# A minibinder against the protein component of ribonuclease P

The surface this binder covers is built from a helix and the loop leading into it, neighbouring strands, and the start of another helix. Phenylalanine, leucine and isoleucine give it a nonpolar middle, bordered by serines, threonines and charged side chains, most of them basic. It belongs to the ribonuclease P protein component from Actinomycetota, part of the enzyme that trims the 5′ leader from precursor tRNA.

Target sequence: MLAKSARLTESGDFARATKSGIRYSSTNFVGYLYLGELDEPARAGLIISKAVGSSVARHRLARKIRHCIFDNYASLPTGSLLVIRGLNNSAEADCKSEIATVVANLVRKAKDHAATK

Starting binder, a helical protein of 92 residues: SLENDMESLSLTILWALNRMGMHPAADEIFEAFEAGDWEGVYRLALRLRRRALRELAEVRGNPEREERRISLEKLIGYVEQFIAVYRAWAAQ

The two are predicted to dock like this:
């Protein structure tokens, strides 16, 4: 599971990721990846659609998403900020497969963006 | 784009409301947001701003509520930014 120190805690970081980050959408998730300039560990946060279900269901999904983020954490660039948004049907999703795909595509797009500069 | 800014501000407001335990307000805004109803989000943001300012006045000057005061000030900032961006977007 994603360590507490690797979780987003500041609204400013969340805002930066969602406003200025590279975006990639799968069927059940939207990912945002902001490439920071600091030599710090990557941090990640999440937000889950209310339509997913009860508070208990959303908390359970949040734990699954954090586990899936942790499985892909090594691929995140240093200093980056990741936000994963769980859409309406994300509780029924293959979270492991979809989040791996979202993160891989975000990282690839970030490398492509940097190379064109 | 102004629409991307509204999306980011909406998500940031929702994230903040949930961390502050303001779940009913978060639920209403989330529903309008997911329906693509920017005017609905705007009307709820106006109401949220009034409520947040009232609560800020109640906690201001209380050292035991300092964390809440800081959270409210940040929330109000994002709400005011959303209102401004929405008005610019709607005026196009």
């Amino acid at each position: 599971m994603l360590a507490k120190s690797a979780r987003l805690t500041e609204s400013g970081d969340f805002a930066r990721a969602t406003k200025s980050g590279i975006r990639y959408s799968s069927t059940n998730f939207v990912g945002y990846l902001y490439l920071g300039e600091l030599d710090e560990p990557a941090r990640a946060g999440l937000i889950i659609s209310k339509a997913v279900g009860s508070s208990v269901a959303r908390h359970r999904l949040a734990r699954k998403i954090r586990h899936c983020i942790f499985d892909n954490y090594a691929s995140l660039p240093t200093g980056s900020l990741l936000v994963i948004r769980g859409l309406n049907n994300s509780a029924e999703a293959d979270c492991k497969s979809e989040i791996a795909t979202v993160v891989a595509n975000l990282v690839r797009k970030a490398k492509d963006h940097a190379a064109t500069k | 784009s102004l629409e991307n800014d509204m999306e980011s501000l909406s998500l940031t407001i929702l994230w903040a409301l949930n961390r502050m335990g303001m779940h009913p307000a978060a639920d209403e805004i989330f529903e309008a947001f997911e329906a693509g109803d920017w005017e609905g989000v705007y009307r709820l943001a106006l109401r949220l701003r009034r409520r947040a300012l009232r609560e800020l006045a109640e906690v201001r000057g209380n050292p035991e509520r300092e964390e809440r005061r800081i959270s409210l000030e940040k929330l109000i900032g994002y709400v005011e930014q959303f209102i401004a961006v929405y008005r610019a977007w709607a005026a196009q």

All structures and effects on binding described here are computed, not measured.

In the starting complex, the binder's first helix lays L11, T12 and W15 across the region around target F14, while binder E7 and S8 make polar contacts beside it. The second helix covers target I47 through K50 and reaches R85, and the fourth meets target E10 through G12. Each variant makes one change to the working design, meaning the best sequence so far, and is compared with it.

## R19N

Binder R19, in the first helix, only grazes target L8 and T9. Introduce asparagine here and what you get is a predicted decline in binding, so arginine stays.

N19 retains a faint contact with T9 alone. Binder W15 also loses its packing against target T9 and E10, and binder Y78 its hydrogen bond to target S11, although binder F30 gains contact with target K50. The long arginine may help seat its neighbours on the loop, even while touching little itself.

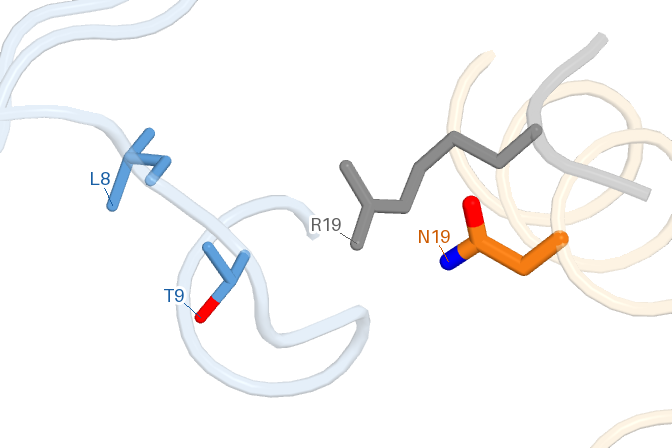
R19N beside target L8 and T9, with the old side chain in gray, the new one in orange and target residues in blue. These views use one predicted model apiece and draw its polar contacts as dashes; some don't hold up in repeat predictions, and the text doesn't count them.

## W15F

Binder W15, a helical turn away, spreads its indole ring over target L8, T9, E10, S11 and F14. Were the binder to take on phenylalanine here, the expected result would be weaker binding. The change is set aside.

F15 keeps most of the footprint but no longer reaches L8. Binder L11 loses target F14 and binder Y78 loses its hydrogen bond to target S11, while binder R19 and F30 gain packing on target T9 and K50, respectively. A single ring probably fills this broad site less completely than the fused pair.

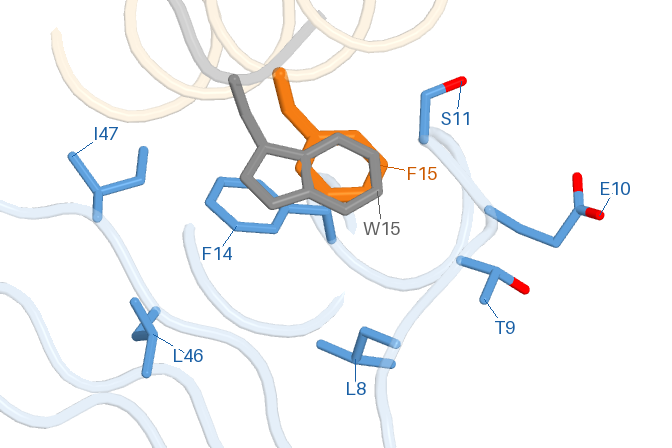
W15F against target L8 through S11, F14, L46 and I47.

## W15I

The binder is altered by W15I, which puts a branched aliphatic group in place of the indole lying on target L8 through S11 and F14. Its predicted grip is thereby greatly loosened, and tryptophan remains.

The variant cannot be placed reliably on the target, so its contacts are unknown. Isoleucine is hydrophobic but short and without a flat face, which suggests that area and shape matter here beyond nonpolar character.

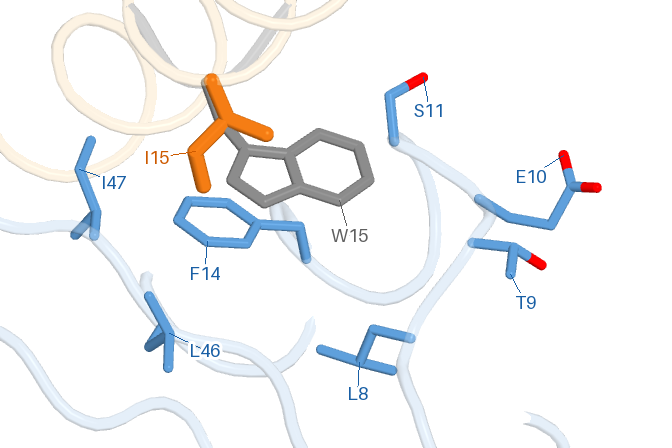
W15I laid onto the working design's pose, with target L8 through S11, F14, L46 and I47.

## Y78F

Binder Y78, in the fourth helix, rests on target S11 and hydrogen-bonds to it and to the backbone of G12. For the Y78F variant, which lacks only the hydroxyl, we would expect stronger binding than the working design's. It becomes the new working design.

F78 gives up the hydrogen bonds and lies against target S11 and A15. Binder T12 now packs against target S11, and binder R19 against target T9. Removing the hydroxyl may let the surfaces settle closer together. An interfacial hydroxyl must also shed water, and its hydrogen bonds do not always repay that cost.

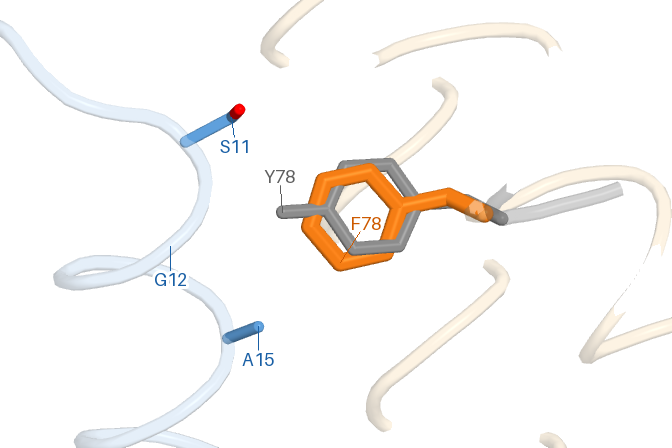
Y78F beside target S11, G12 and A15.

## W15F in the presence of F78

W15F is now made in the design carrying F78, where the tryptophan still covers target L8 through S11 and F14. The sequence containing it is predicted to bind more loosely, and W15 is retained.

The smaller ring touches target T9, S11 and F14 but misses L8 and E10. Binder L11 again loses target F14, and binder E7 loses a salt bridge to target R85. The same outcome in both backgrounds suggests that the preference for indole belongs to the site itself.

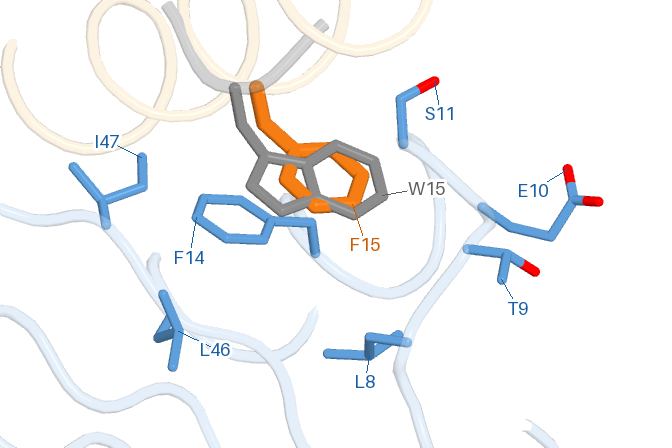
W15F in the F78 design, with target L8 through S11, F14, L46 and I47.

## F78L

Binder F78 presents its ring to target S11 and A15. Introduce leucine and the modelled binding declines, so phenylalanine stays.

L78 only brushes S11 and has no contact with A15. These small target residues project little from their helix, and leucine probably lacks the reach and flat surface to cover them.

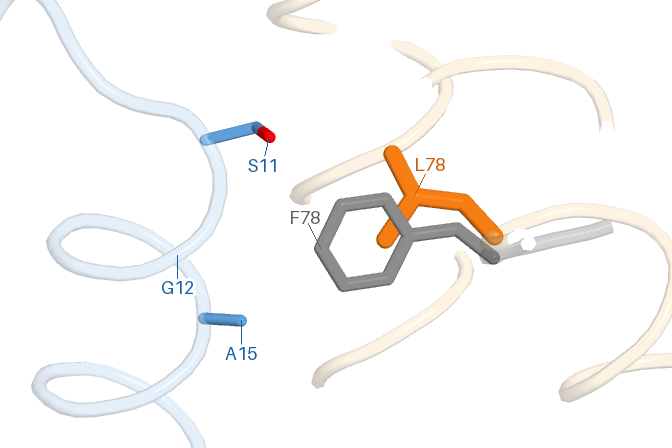
F78L beside target S11, G12 and A15.

## F78R

Arginine offers a long, charged alternative to the same ring on target S11 and A15. Were the binder to take on F78R, the predicted result would be a large loss of binding. F78 is kept.

R78 makes only glancing contact with target S11 and G12. The first helix suffers too, as binder L11, T12 and R19 lose their packing on target F14, S11 and T9, respectively. A flexible cation is likely a poor match for a spot that provides no acidic partner for it.

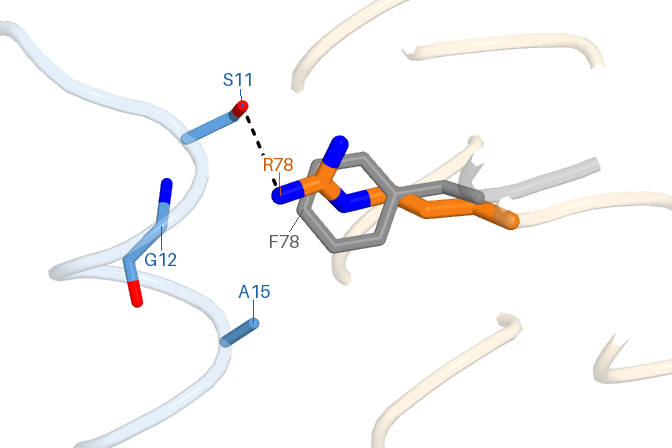
F78R beside target S11, G12 and A15.

## F33Y

Binder F33, in the second helix, leans against target R85. The binder is altered by F33Y, adding a hydroxyl to that ring, and its computed hold on the target is thereby much weakened. The change is dropped.

Y33 still packs against R85 and adds a hydrogen bond to it. However, binder F30 loses target I47 and I48, and binder E7 loses its hydrogen bond to target Y32. Accommodating the hydroxyl may displace the second helix, sacrificing nonpolar packing worth more than the new bond.

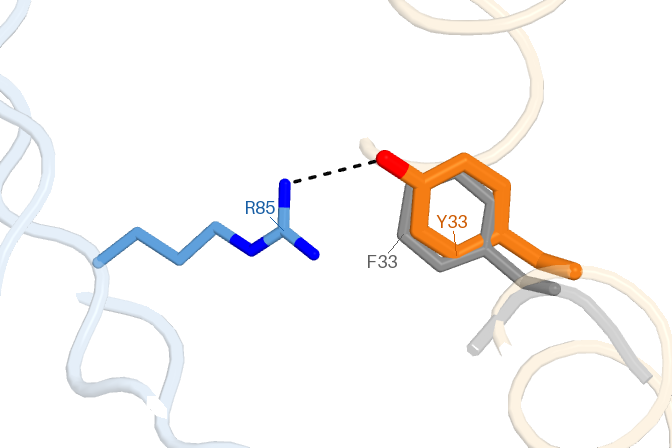
F33Y beside target R85.

## D5E

Binder D5, early in the first helix, is just within reach of target K19. For the D5E variant, we would expect binding on par with the working design's, and aspartate stays.

The longer E5 packs against K19 without forming a salt bridge. Contact between flexible, charged side chains at the edge of an interface probably contributes little.

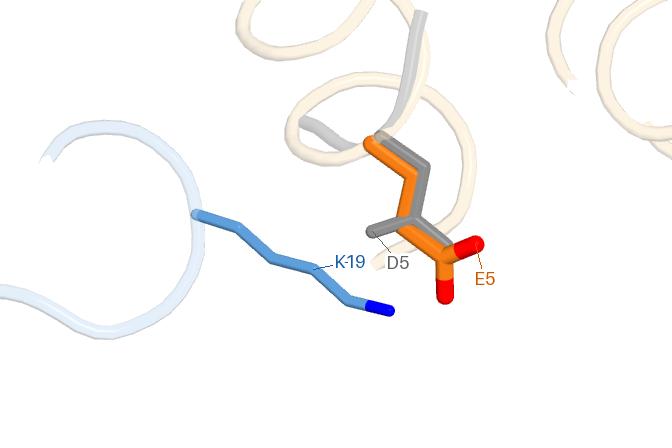
D5E beside target K19.

## R19Y

In the working design, binder R19 packs against target T9. The sequence containing R19Y is predicted to bind far more loosely, so arginine is retained.

Y19 scarcely meets T9, and binder L11 loses target F14. Together with R19N, this suggests that the loop edge suits a long, flexible, positive side chain better than a short amide or rigid ring. The contacts alone do not explain the size of the loss.

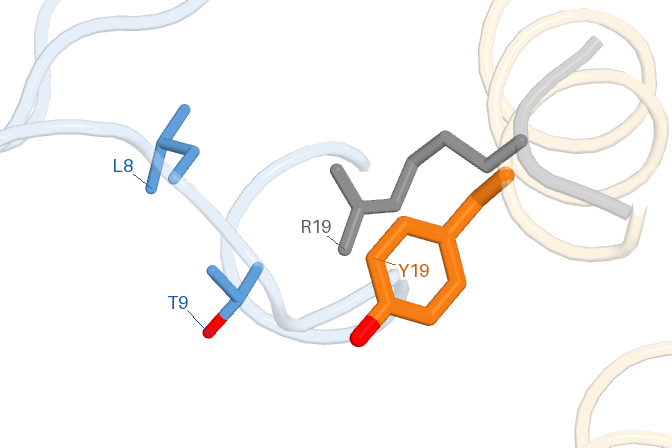
R19Y beside target L8 and T9.

## E34T

Binder E34, in the second helix, lies against target S49 and hydrogen-bonds to it. Introduce threonine and what you get is a steep fall in predicted binding. Glutamate stays.

No dependable bound arrangement emerges. Threonine is shorter, uncharged and less favourable in a helix, and this variant cannot distinguish among those possible causes.

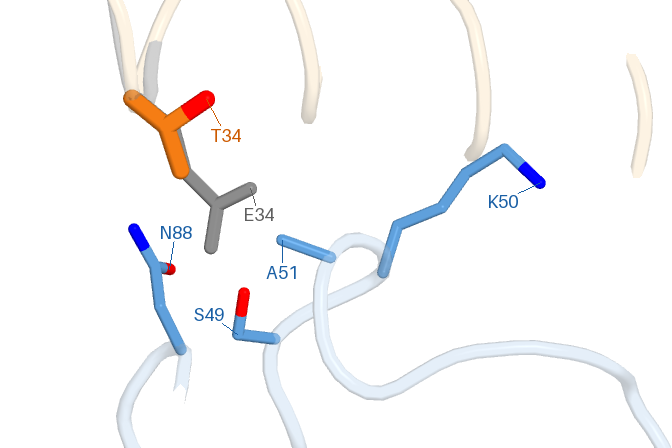
E34T laid onto the working design's pose, near target S49, K50, A51 and N88.

## A88E

Binder A88, late in the fourth helix, has no lasting contact with the target. Were the binder to take on glutamate here, the result would be an improvement in predicted binding. A88E joins Y78F in the working design.

E88 makes no lasting contact either, so the interface offers no direct explanation. Added negative charge might complement the basic target, or glutamate might support the binder's own fold.

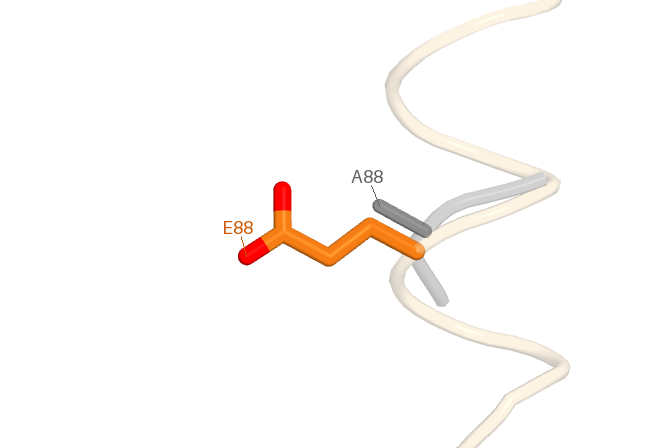
A88E, with no target residue close enough to be drawn.

## L14I

Binder L14, in the first helix, just brushes target I47. The binder is altered by L14I, and its predicted grip is thereby tightened. This change is carried forward too.

I14 packs against I47, while binder F30 loses contact with target K50. Since leucine and isoleucine are isomers, the gain probably comes from shape: branching nearer the backbone seems to put nonpolar bulk where the target strand can meet it.

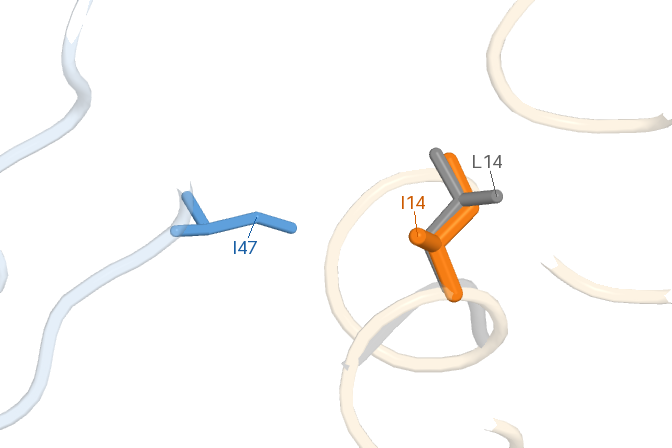
L14I beside target I47.

## K74S

Binder K74, in the fourth helix, forms a salt bridge with target E10. For the K74S variant, we would expect about the same binding as the working design's, and lysine remains.

S74 loses the bridge and only skims target S11, while binder D27 gains a salt bridge to target K50. One ion pair may offset the other, or both may be worth little where water competes for the charges.

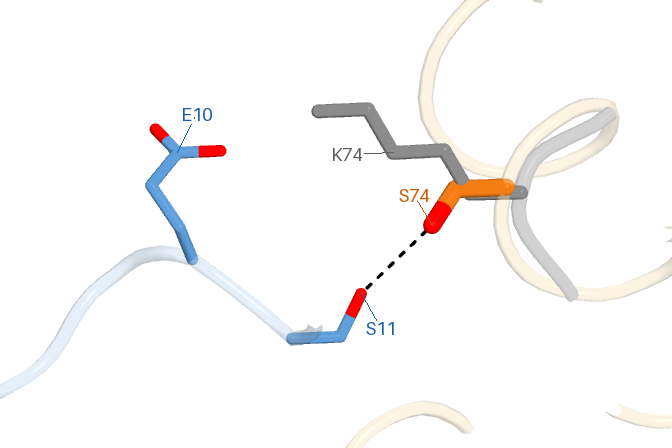
K74S beside target E10 and S11.

## S8Y

Binder S8, in the first helix, fits against target T18 and K19, hydrogen-bonding to T18 and to the backbone of A15 and K19. The sequence containing S8Y is computed to bind much more weakly, and serine is kept.

The variant's position on the target is too uncertain to assign contacts. Serine can reach the target backbone only where the helices approach closely, so there is probably no room for a tyrosine ring.

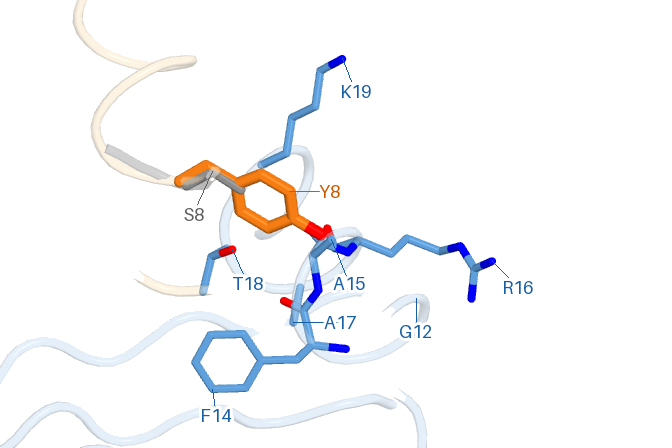
S8Y laid onto the working design's pose, with target G12 and F14 through K19.

## E34Q

Glutamine matches the length of binder E34, which packs against and hydrogen-bonds to target S49, but lacks its charge. Introduce E34Q and predicted binding drops sharply, so glutamate stays.

As with threonine, no reliable complex is obtained. Both replacements remove the carboxylate, which points to its importance beyond side-chain length. It may accept a stronger hydrogen bond from S49 and benefit from nearby target K50, although no salt bridge between them is seen.

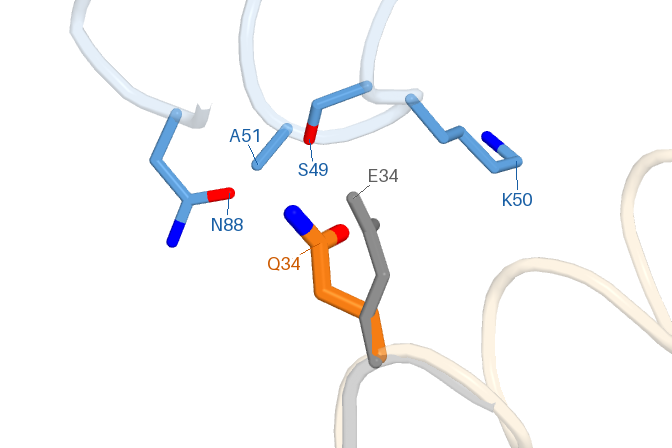
E34Q laid onto the working design's pose, near target S49, K50, A51 and N88.

## L14I, Y78F and A88E together

The best design of the series carries L14I, Y78F and A88E. It is predicted to bind far better than the start, and its interface is modelled with confidence.

Final sequence: SLENDMESLSLTIIWALNRMGMHPAADEIFEAFEAGDWEGVYRLALRLRRRALRELAEVRGNPEREERRISLEKLIGFVEQFIAVYREWAAQ

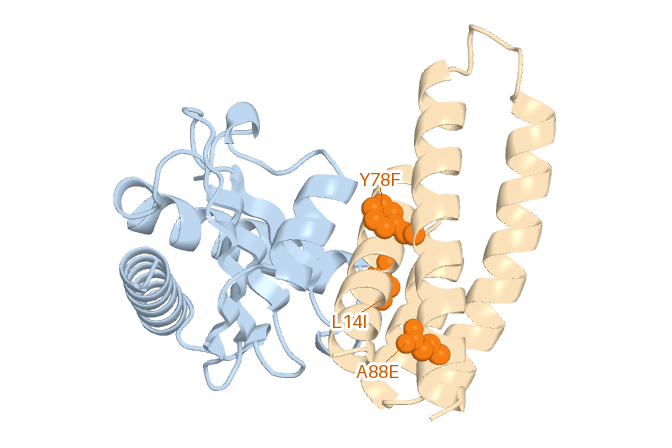
The whole final complex, with the target in pale blue, the binder in pale orange and the side chains that differ from the start as orange spheres.

## What this target wants from a binder

The predictions favor closely fitted nonpolar side chains across the middle of the site. Binder position 15 does best with tryptophan spanning the target loop and F14, position 14 with isoleucine against target I47, and positions 78 and 33 with phenylalanine, the former over target S11 and A15 and the latter against R85. Binder L11, T12 and F30 complete the modelled packing, and E7 engages target R23, Y32 and R85, though these positions were not varied.

Around this core, the predictions favor a small serine at binder position 8, a negatively charged glutamate at 34 and a long arginine at 19. Glutamate at 88 is also favored, without a steady contact, while positions 5 and 74 tolerate the changes tried.

The changes to avoid, on these predictions, are smaller side chains at 15, leucine or arginine at 78, bulk at 8, and neutral replacements at 19 or 34. Ring hydroxyls at 33 and 78 are also disfavored, because on this surface an added hydrogen bond appears to be worth less than the packing it disturbs.